# Mutating a minibinder against an ArsR family regulator

The surface this binder covers is a long, largely hydrophobic stretch of helices, edged with charged side chains. It belongs to an ArsR family transcriptional regulator from a Candidatus Aenigmatarchaeota archaeon. The binder has 93 residues and lays two helices across it.

Target sequence: MEEEKSLRVLNDLFSRVARSLGYSSVHGKIIGVLLLEGREMSLQELARATGYSPASISLSLDLLEVLGLVKKVRRSGDRKLYVKLEGDVLDVLRHAILAKVKQNIAATLLELERYKMSKNAKIKRAANVLEKELKRLRNYVDKLAEVEVPRD

Starting binder: DDDDEDDDDFEDERERERRRREARELVEEFEEPLENIKEVVEEILEALKSDSDSDSGSDDDEEERDFLEFLESKVVDNLFDKFSILLVILFLV

A model of the two together, with the target as the first chain:
């Protein structure tokens, strides 16, 4: 019961992360299941845990392997293909999300320029206040990108 | 230098704990600027919605609707969503 709720929460989270980075929910759910289980998993086990077909899982694993997030593993005397997380997945995702946030702040600041030139005093004032806060937030995001957070 | 053979595991654990504490403190510092900008955006949204109720349709009304849509789509729906994801990822560490 508690573990099933945790799996649902992690699957939803990593689906949102994957979509936010321009990938599909399947990619996020594979990462979430592998993080939760903390072990090598077969294609069949991943299909059962995620609810996707083995074909969808296989295609998604090909991309995740190219991205360096998973590794395909064979065991001696076993024809099954196993998959494990490769490298520091959370650090990779942290930096990817930070990059997206910086990009969005920059784009928002650029769009704000026209509102700073508005003849409507309320809009002009609001745009200036928002710009100030976005620049403060940008500085903190830059600081967060420099931090190496240990996993364990 | 035989003195260096001491408890490397013990010092490594203290160093890791120090880094975790520093990371948590930085994340907590990040939450305040995020809450500040959320409050600013909410105040702007309230002010613009209140004025649109009182004033008739004009060029100002159209620009105010454009600005409201900009705030809701680019800041609230897009930027704040990514911040919430970032905070969750940082706390998973």
């Amino acid at each position: 019961m508690e573990e099933e709720k945790s799996l649902r929460v992690l699957n939803d989270l990593f689906s949102r992360v994957a979509r936010s980075l321009g990938y599909s929910s399947v990619h996020g759910k594979i990462i979430g299941v592998l993080l939760l289980e903390g072990r090598e998993m077969s294609l069949q086990e991943l299909a059962r845990a995620t609810g996707y077909s083995p074909a969808s899982i296989s295609l998604s694993l090909d991309l995740l392997e190219v991205l360096g997030l998973v590794k395909k593993v064979r065991r001696s005397g076993d024809r099954k293909l196993y998959v494990k997380l490769e490298g520091d997945v959370l650090d990779v995702l942290r930096h990817a999300i930070l990059a997206k946030v910086k990009q969005n702040i920059a784009a928002t600041l650029l769009e704000l320029e026209r509102y700073k030139m508005s003849k409507n005093a309320k809009i002009k004032r609001a745009a200036n206040v928002l710009e100030k806060e976005l620049k403060r937030l940008r500085n903190y995001v830059d600081k967060l990108a420099e931090v190496e957070v240990p996993r364990d | 230098d035989d003195d260096d053979e001491d408890d490397d595991d013990f010092e490594d654990e203290r160093e890791r704990e120090r880094r975790r504490r520093e990371a948590r403190e930085l994340v907590e510092e990040f939450e305040e600027p995020l809450e500040n900008i959320k409050e600013v955006v909410e105040e702007i949204l309230e002010a613009l919605k209140s004025d649109s109720d009182s004033d008739s349709g004009s060029d100002d009304d159209e620009e105010e609707r454009d600005f409201l849509e900009f705030l809701e789509s680019k800041v609230v729906d897009n930027l704040f969503d990514k911040f919430s994801i970032l905070l969750v990822i940082l706390f998973l560490v």

All structures and outcomes here are computed, and none has been measured in a laboratory. Each variant is made from the best design so far, called the incumbent, and compared with it. Mutations are always in the binder.

## P33I+E64H+D81E

In the starting binder, Pro33 rests on the target's Tyr140, Glu64 hydrogen-bonds to Asn120 and touches Ile123, and Asp81 forms a salt bridge with Arg16.

This variant is predicted to bind more weakly and is dropped. Ile33 reaches the target's Arg136, Leu137 and Tyr140, but both polar links disappear, and the binder's Ile37 leaves Leu134. Any of the three mutations could be responsible.

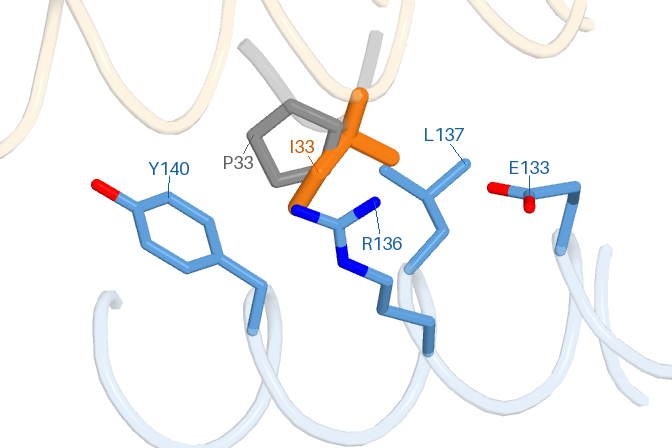
P33I beside the target's Glu133, Arg136, Leu137 and Tyr140, with the old side chain gray, the new one orange and target residues blue. Throughout, dashed lines are the polar contacts of just the one model drawn; a bond that most other predictions lack is treated as absent in the text.

## R20Y+E64D+F70Q

The binder's Arg20 only grazes the target's tail, Glu64 bonds to Asn120, and Phe70 lies against Thr108, Glu111, Leu112 and Tyr115.

Predicted affinity falls sharply, and the incumbent stays. The binder cannot be placed reliably, so its new contacts are unknown. Trading a well-packed ring for polar glutamine is a plausible cause, though not an isolated one.

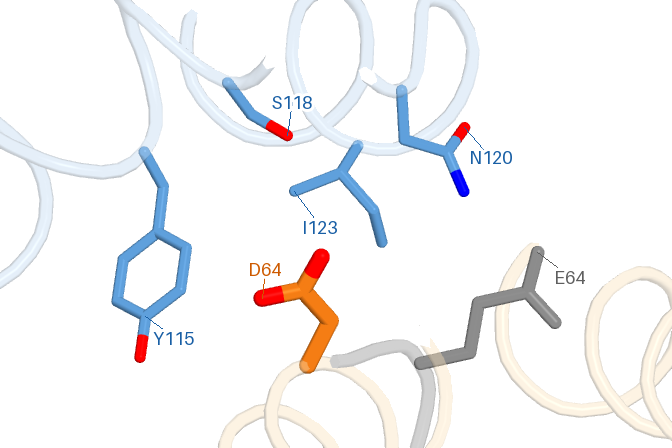
E64D near the target's Tyr115, Ser118, Asn120 and Ile123.

## L79N

Leu79, in the binder's second helix, sits against the target's Asn104 and Ile105.

The modelled interaction gets weaker, so leucine is kept. Asn79 finds no lasting partner and the binder shifts, pulling its Asp81 and Lys82 away from their target contacts. Asparagine is similar in size but polar, which suggests that nonpolar packing here holds the helix in position.

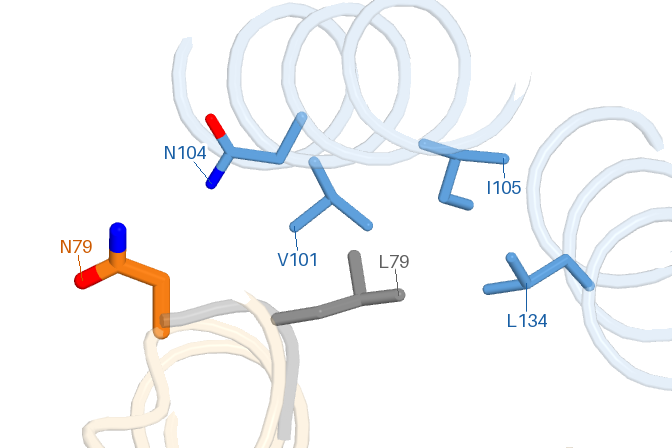
L79N with the target's Val101, Asn104, Ile105 and Leu134.

## I85L

The binder's Ile85 touches the target's Arg16, Val17 and Ile97.

Predicted affinity holds about level, and the incumbent stands. Leu85 keeps Arg16 and Val17 while giving up Ile97, a contact that appears dispensable.

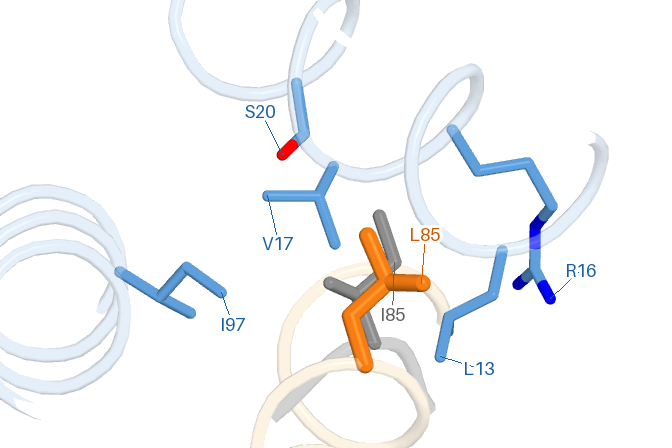
I85L among the target's Leu13, Arg16, Val17, Ser20 and Ile97.

## D66E

Asp66, on the binder's second helix, just brushes the target's Tyr115.

The modelled interaction is essentially unchanged, and the mutation is set aside. The longer glutamate reaches the target's Arg114 to make a salt bridge. At the rim of an interface, such a pair may do little more than replace interactions with water.

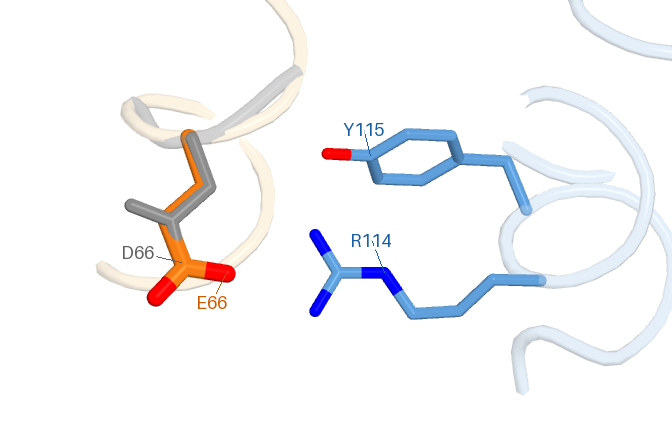
D66E beside the target's Arg114 and Tyr115.

## E63T+D66T+F67L

The binder's Glu63 hydrogen-bonds to the target's Ser118 and touches Ile123. Asp66 is peripheral, while Phe67 nestles among Tyr115, Ile123 and Ala126.

The variant is predicted to bind much more weakly and is discarded. No trustworthy binding arrangement emerges. Shrinking two neighboring contact residues may undermine this end of the interface, but their effects cannot be separated here.

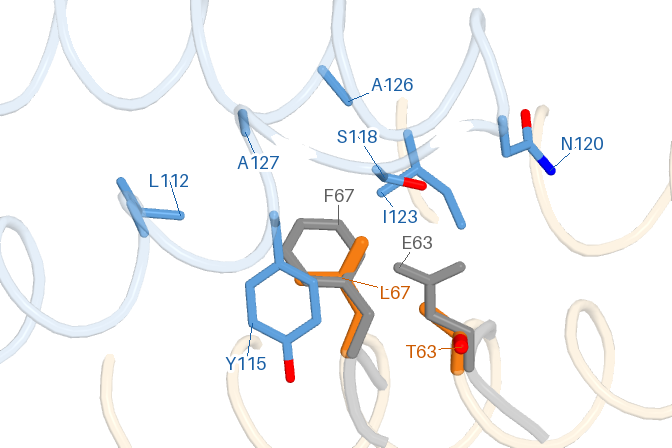
F67L and E63T near the target's Tyr115, Ser118, Ile123 and Ala126.

## F30I+K82V+I85D

The binder's Phe30 covers the target's Leu137, Tyr140, Val141 and Leu144. Lys82 lies along Lys100 and Asn104, and Ile85 meets Arg16, Val17 and Ile97.

Predicted affinity barely moves, leaving the incumbent in place. Ile30 retains only Tyr140 and Leu144, Val82 finds Val101, and Asp85 takes over the Arg16 salt bridge from Asp81 while touching Leu13 and Val17. Gains and losses may cancel, so no single mutation is shown to be harmless.

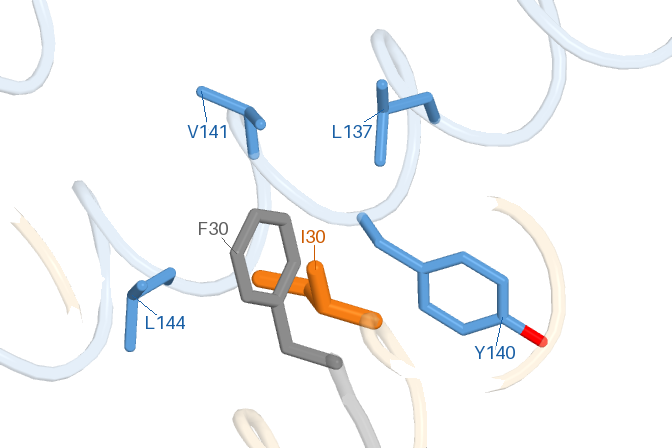
F30I against the target's Leu137, Tyr140, Val141 and Leu144.

## E29R

Glu29, in the binder's first helix, makes only glancing contact with the target's Tyr140.

The variant is predicted to bind about as tightly as the incumbent and is not adopted. Arg29 has no consistent target partner, though the binder's Phe83 picks up Ile105. Reversing the charge probably matters little because this side chain is hardly engaged.

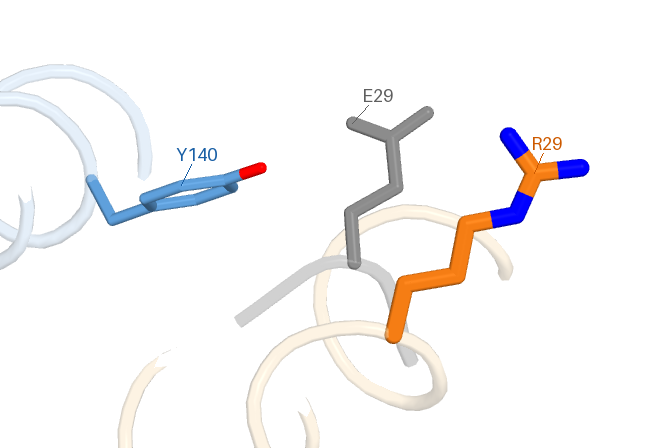
E29R beside the target's Tyr140.

## D51G+E63R+F70I

The binder's Asp51 pairs with the target's Lys122, Glu63 bonds to Ser118, and Phe70 spans the patch from Thr108 to Tyr115.

The modelled interaction gets weaker, and the variant is dropped. Both polar links vanish, and Ile70 holds only Tyr115. New contacts elsewhere, including a salt bridge from the binder's Glu32 to Arg136, apparently cannot offset the combined losses.

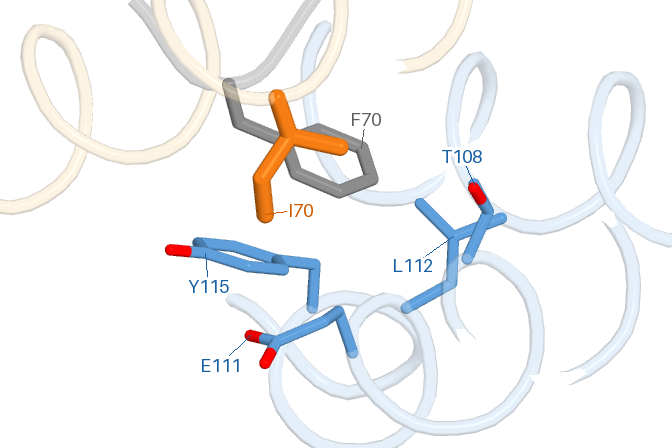
F70I with the target's Thr108, Glu111, Leu112 and Tyr115.

## F67L

This time the binder's Phe67 changes alone, in its niche between the target's Tyr115, Ile123 and Ala126.

Predicted affinity falls steeply, so phenylalanine stays. Leu67 still touches Tyr115 and Ile123 but falls short of Ala126, and the binder's distant Leu26 loses Leu144. Being hydrophobic is evidently not enough: the site seems to need the ring's reach and flat face. This mutation could by itself account for the result of E63T+D66T+F67L.

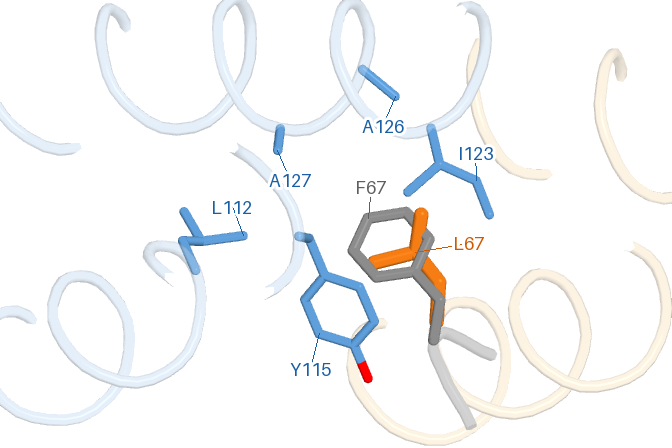
F67L among the target's Leu112, Tyr115, Ile123, Ala126 and Ala127.

## R20N+F67L+I89T

The same Phe67 mutation is joined by changes to the binder's Arg20, which skims the target's Pro150 and Asp152, and Ile89, which contacts Val17 and Arg94.

This variant is predicted to bind far more weakly and is rejected. Leu67 again misses Ala126, while Asn20 and Thr89 make only faint contact. Since F67L alone is so costly, little can be inferred about the other two.

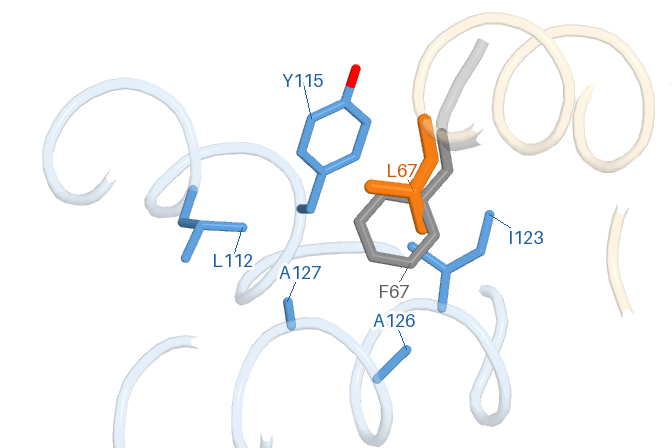
F67L, from the triple variant, near the target's Tyr115, Ile123 and Ala126.

## E64H

The binder's Glu64 hydrogen-bonds to the target's Asn120 and leans on Ile123.

The modelled interaction stays much the same, as does the incumbent. His64 loses the bond and scarcely reaches Ile123, so these contacts appear to contribute little. That points to P33I or D81E, or to the combination, as the source of the first variant's decline.

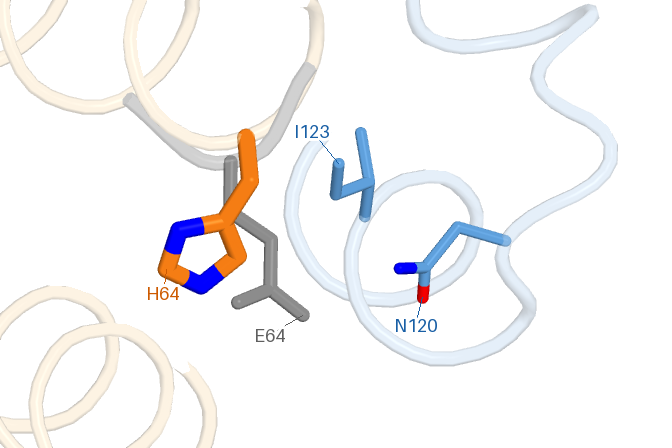
E64H beside the target's Asn120 and Ile123.

## L26F

Leu26, in the binder's first helix, rests on the target's Leu144 and Val147.

Predicted affinity shows no clear change, and leucine is retained. Phe26 keeps both partners and adds Lys143. There seems to be room for a ring here, but little to gain from one.

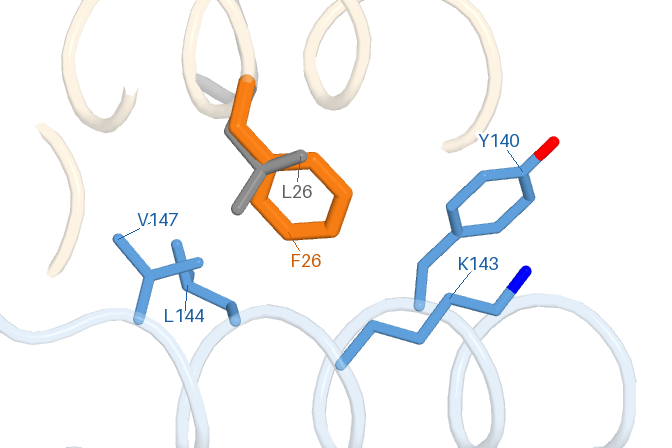
L26F with the target's Tyr140, Lys143, Leu144 and Val147.

## D81E+S84D+I85L

These binder positions all face the target's Arg16. Asp81 forms the salt bridge, Ser84 is barely within reach, and Ile85 also touches Val17 and Ile97.

The variant is predicted to bind more tightly and becomes the incumbent. Glu81 keeps the bridge, Leu85 contacts Arg16 and Val17, and the binder's Phe83 gains Ile105. Asp84 has no stable partner, though extra negative charge near the arginine may help. I85L alone was neutral, and the contacts do not reveal which mutation or pairing brings the gain.

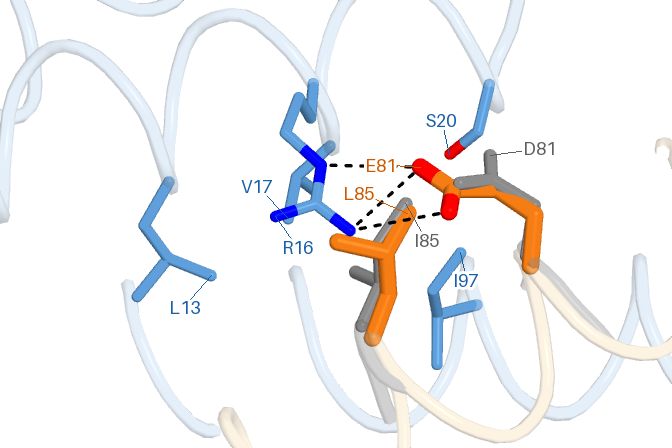
I85L and D81E near the target's Leu13, Arg16, Val17, Ser20 and Ile97.

## L90Y

Near the end of the binder's second helix, Leu90 lies between the target's Arg94 and Leu144.

Predicted affinity rises, and L90Y is carried forward with the previous three mutations. Tyr90 keeps both partners and extends to Glu148. Nearby, the binder's Val27 gains Leu144 and Phe83 gains Val141, although some other contacts lapse. Tyrosine probably suits this mixed site because its ring covers nonpolar surface while its hydroxyl tolerates charged neighbors.

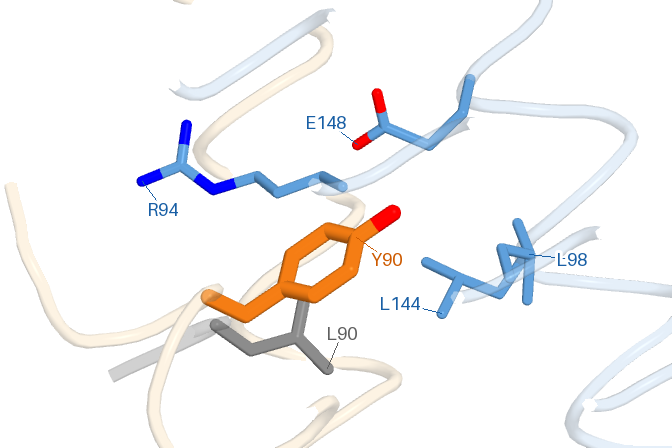
L90Y among the target's Arg94, Leu98, Leu144 and Glu148.

## V93M

In the incumbent, the binder's terminal Val93 has only a light touch on the target's Leu90.

The modelled interaction is about as strong as before, and valine stays. Met93 spreads over the target's Leu90, Asp91, Arg94, Val149 and Arg151, but the binder's Ile89 loses a backbone hydrogen bond to Arg94. Contacts made by a flexible chain end may be worth little, or may be offset by losses like this one.

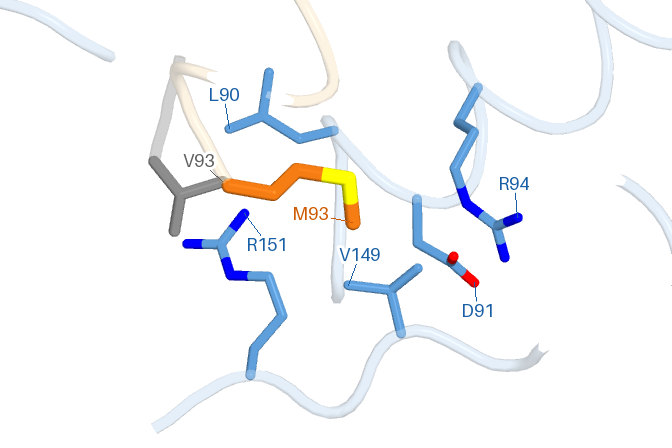
V93M with the target's Leu90, Asp91, Arg94, Val149 and Arg151.

## P33I

The binder's Pro33, now changed alone, sits against the target's Leu137 and Tyr140 in the incumbent.

Predicted affinity falls, and proline is kept. Ile33 exchanges Leu137 for Arg136, while the binder's Ile37 loses Leu130, Leu134 and so part of its hydrophobic seat. Ile37 also left Leu134 in the first variant. Proline often bends a helix, and here it may shape the first helix so that the next turn fits the target.

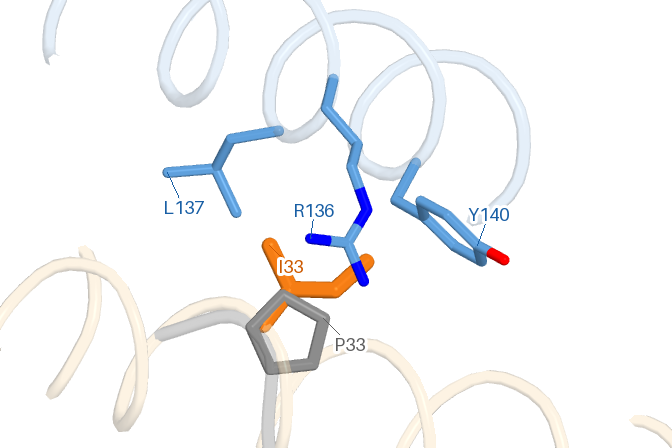
P33I in the later incumbent, beside the target's Arg136, Leu137 and Tyr140.

## The resulting design

The best design carries D81E+S84D+I85L+L90Y. It is predicted to bind much more tightly than the starting binder, and its interface is modelled with confidence.

Final binder: DDDDEDDDDFEDERERERRRREARELVEEFEEPLENIKEVVEEILEALKSDSDSDSGSDDDEEERDFLEFLESKVVDNLFEKFDLLLVIYFLV

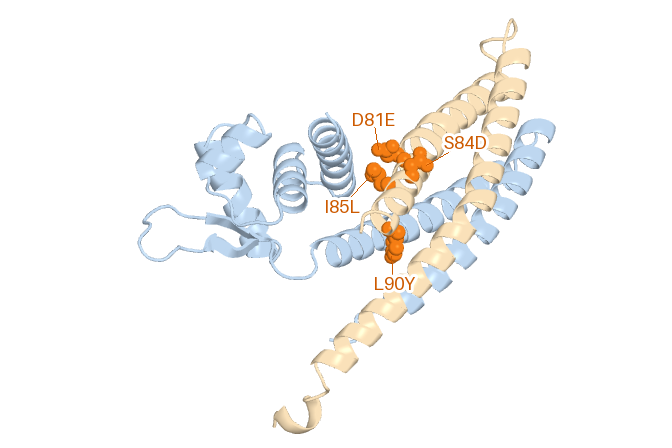
The whole final complex, with the target pale blue, the binder pale orange and side chains that differ from the start as orange spheres.

## What this target wants from a binder

The predictions favor continuous hydrophobic packing along both binder helices. The clearest preferences are phenylalanine at 67, against the target's Tyr115, Ile123 and Ala126; leucine at 79, against Asn104 and Ile105; and proline at 33, which seems to keep Ile37 seated. Phe70 is worth retaining, though it was only replaced alongside other mutations. The binder's Phe30, Phe83, Leu86 and Ile89 complete the modelled core, without individual tests.

Predicted gains come near the end of the second helix. They favor tyrosine at 90, between the target's Arg94, Leu144 and Glu148, and the binder's Glu81, Asp84 and Leu85 as a set near Arg16.

Binder positions 26, 29, 64, 66 and 93 tolerate the substitutions tried, but extra contacts at these margins bring no predicted benefit. The models argue against shrinking the ring at 67, making 79 polar, or exchanging the proline at 33 for a bulkier, branched side chain.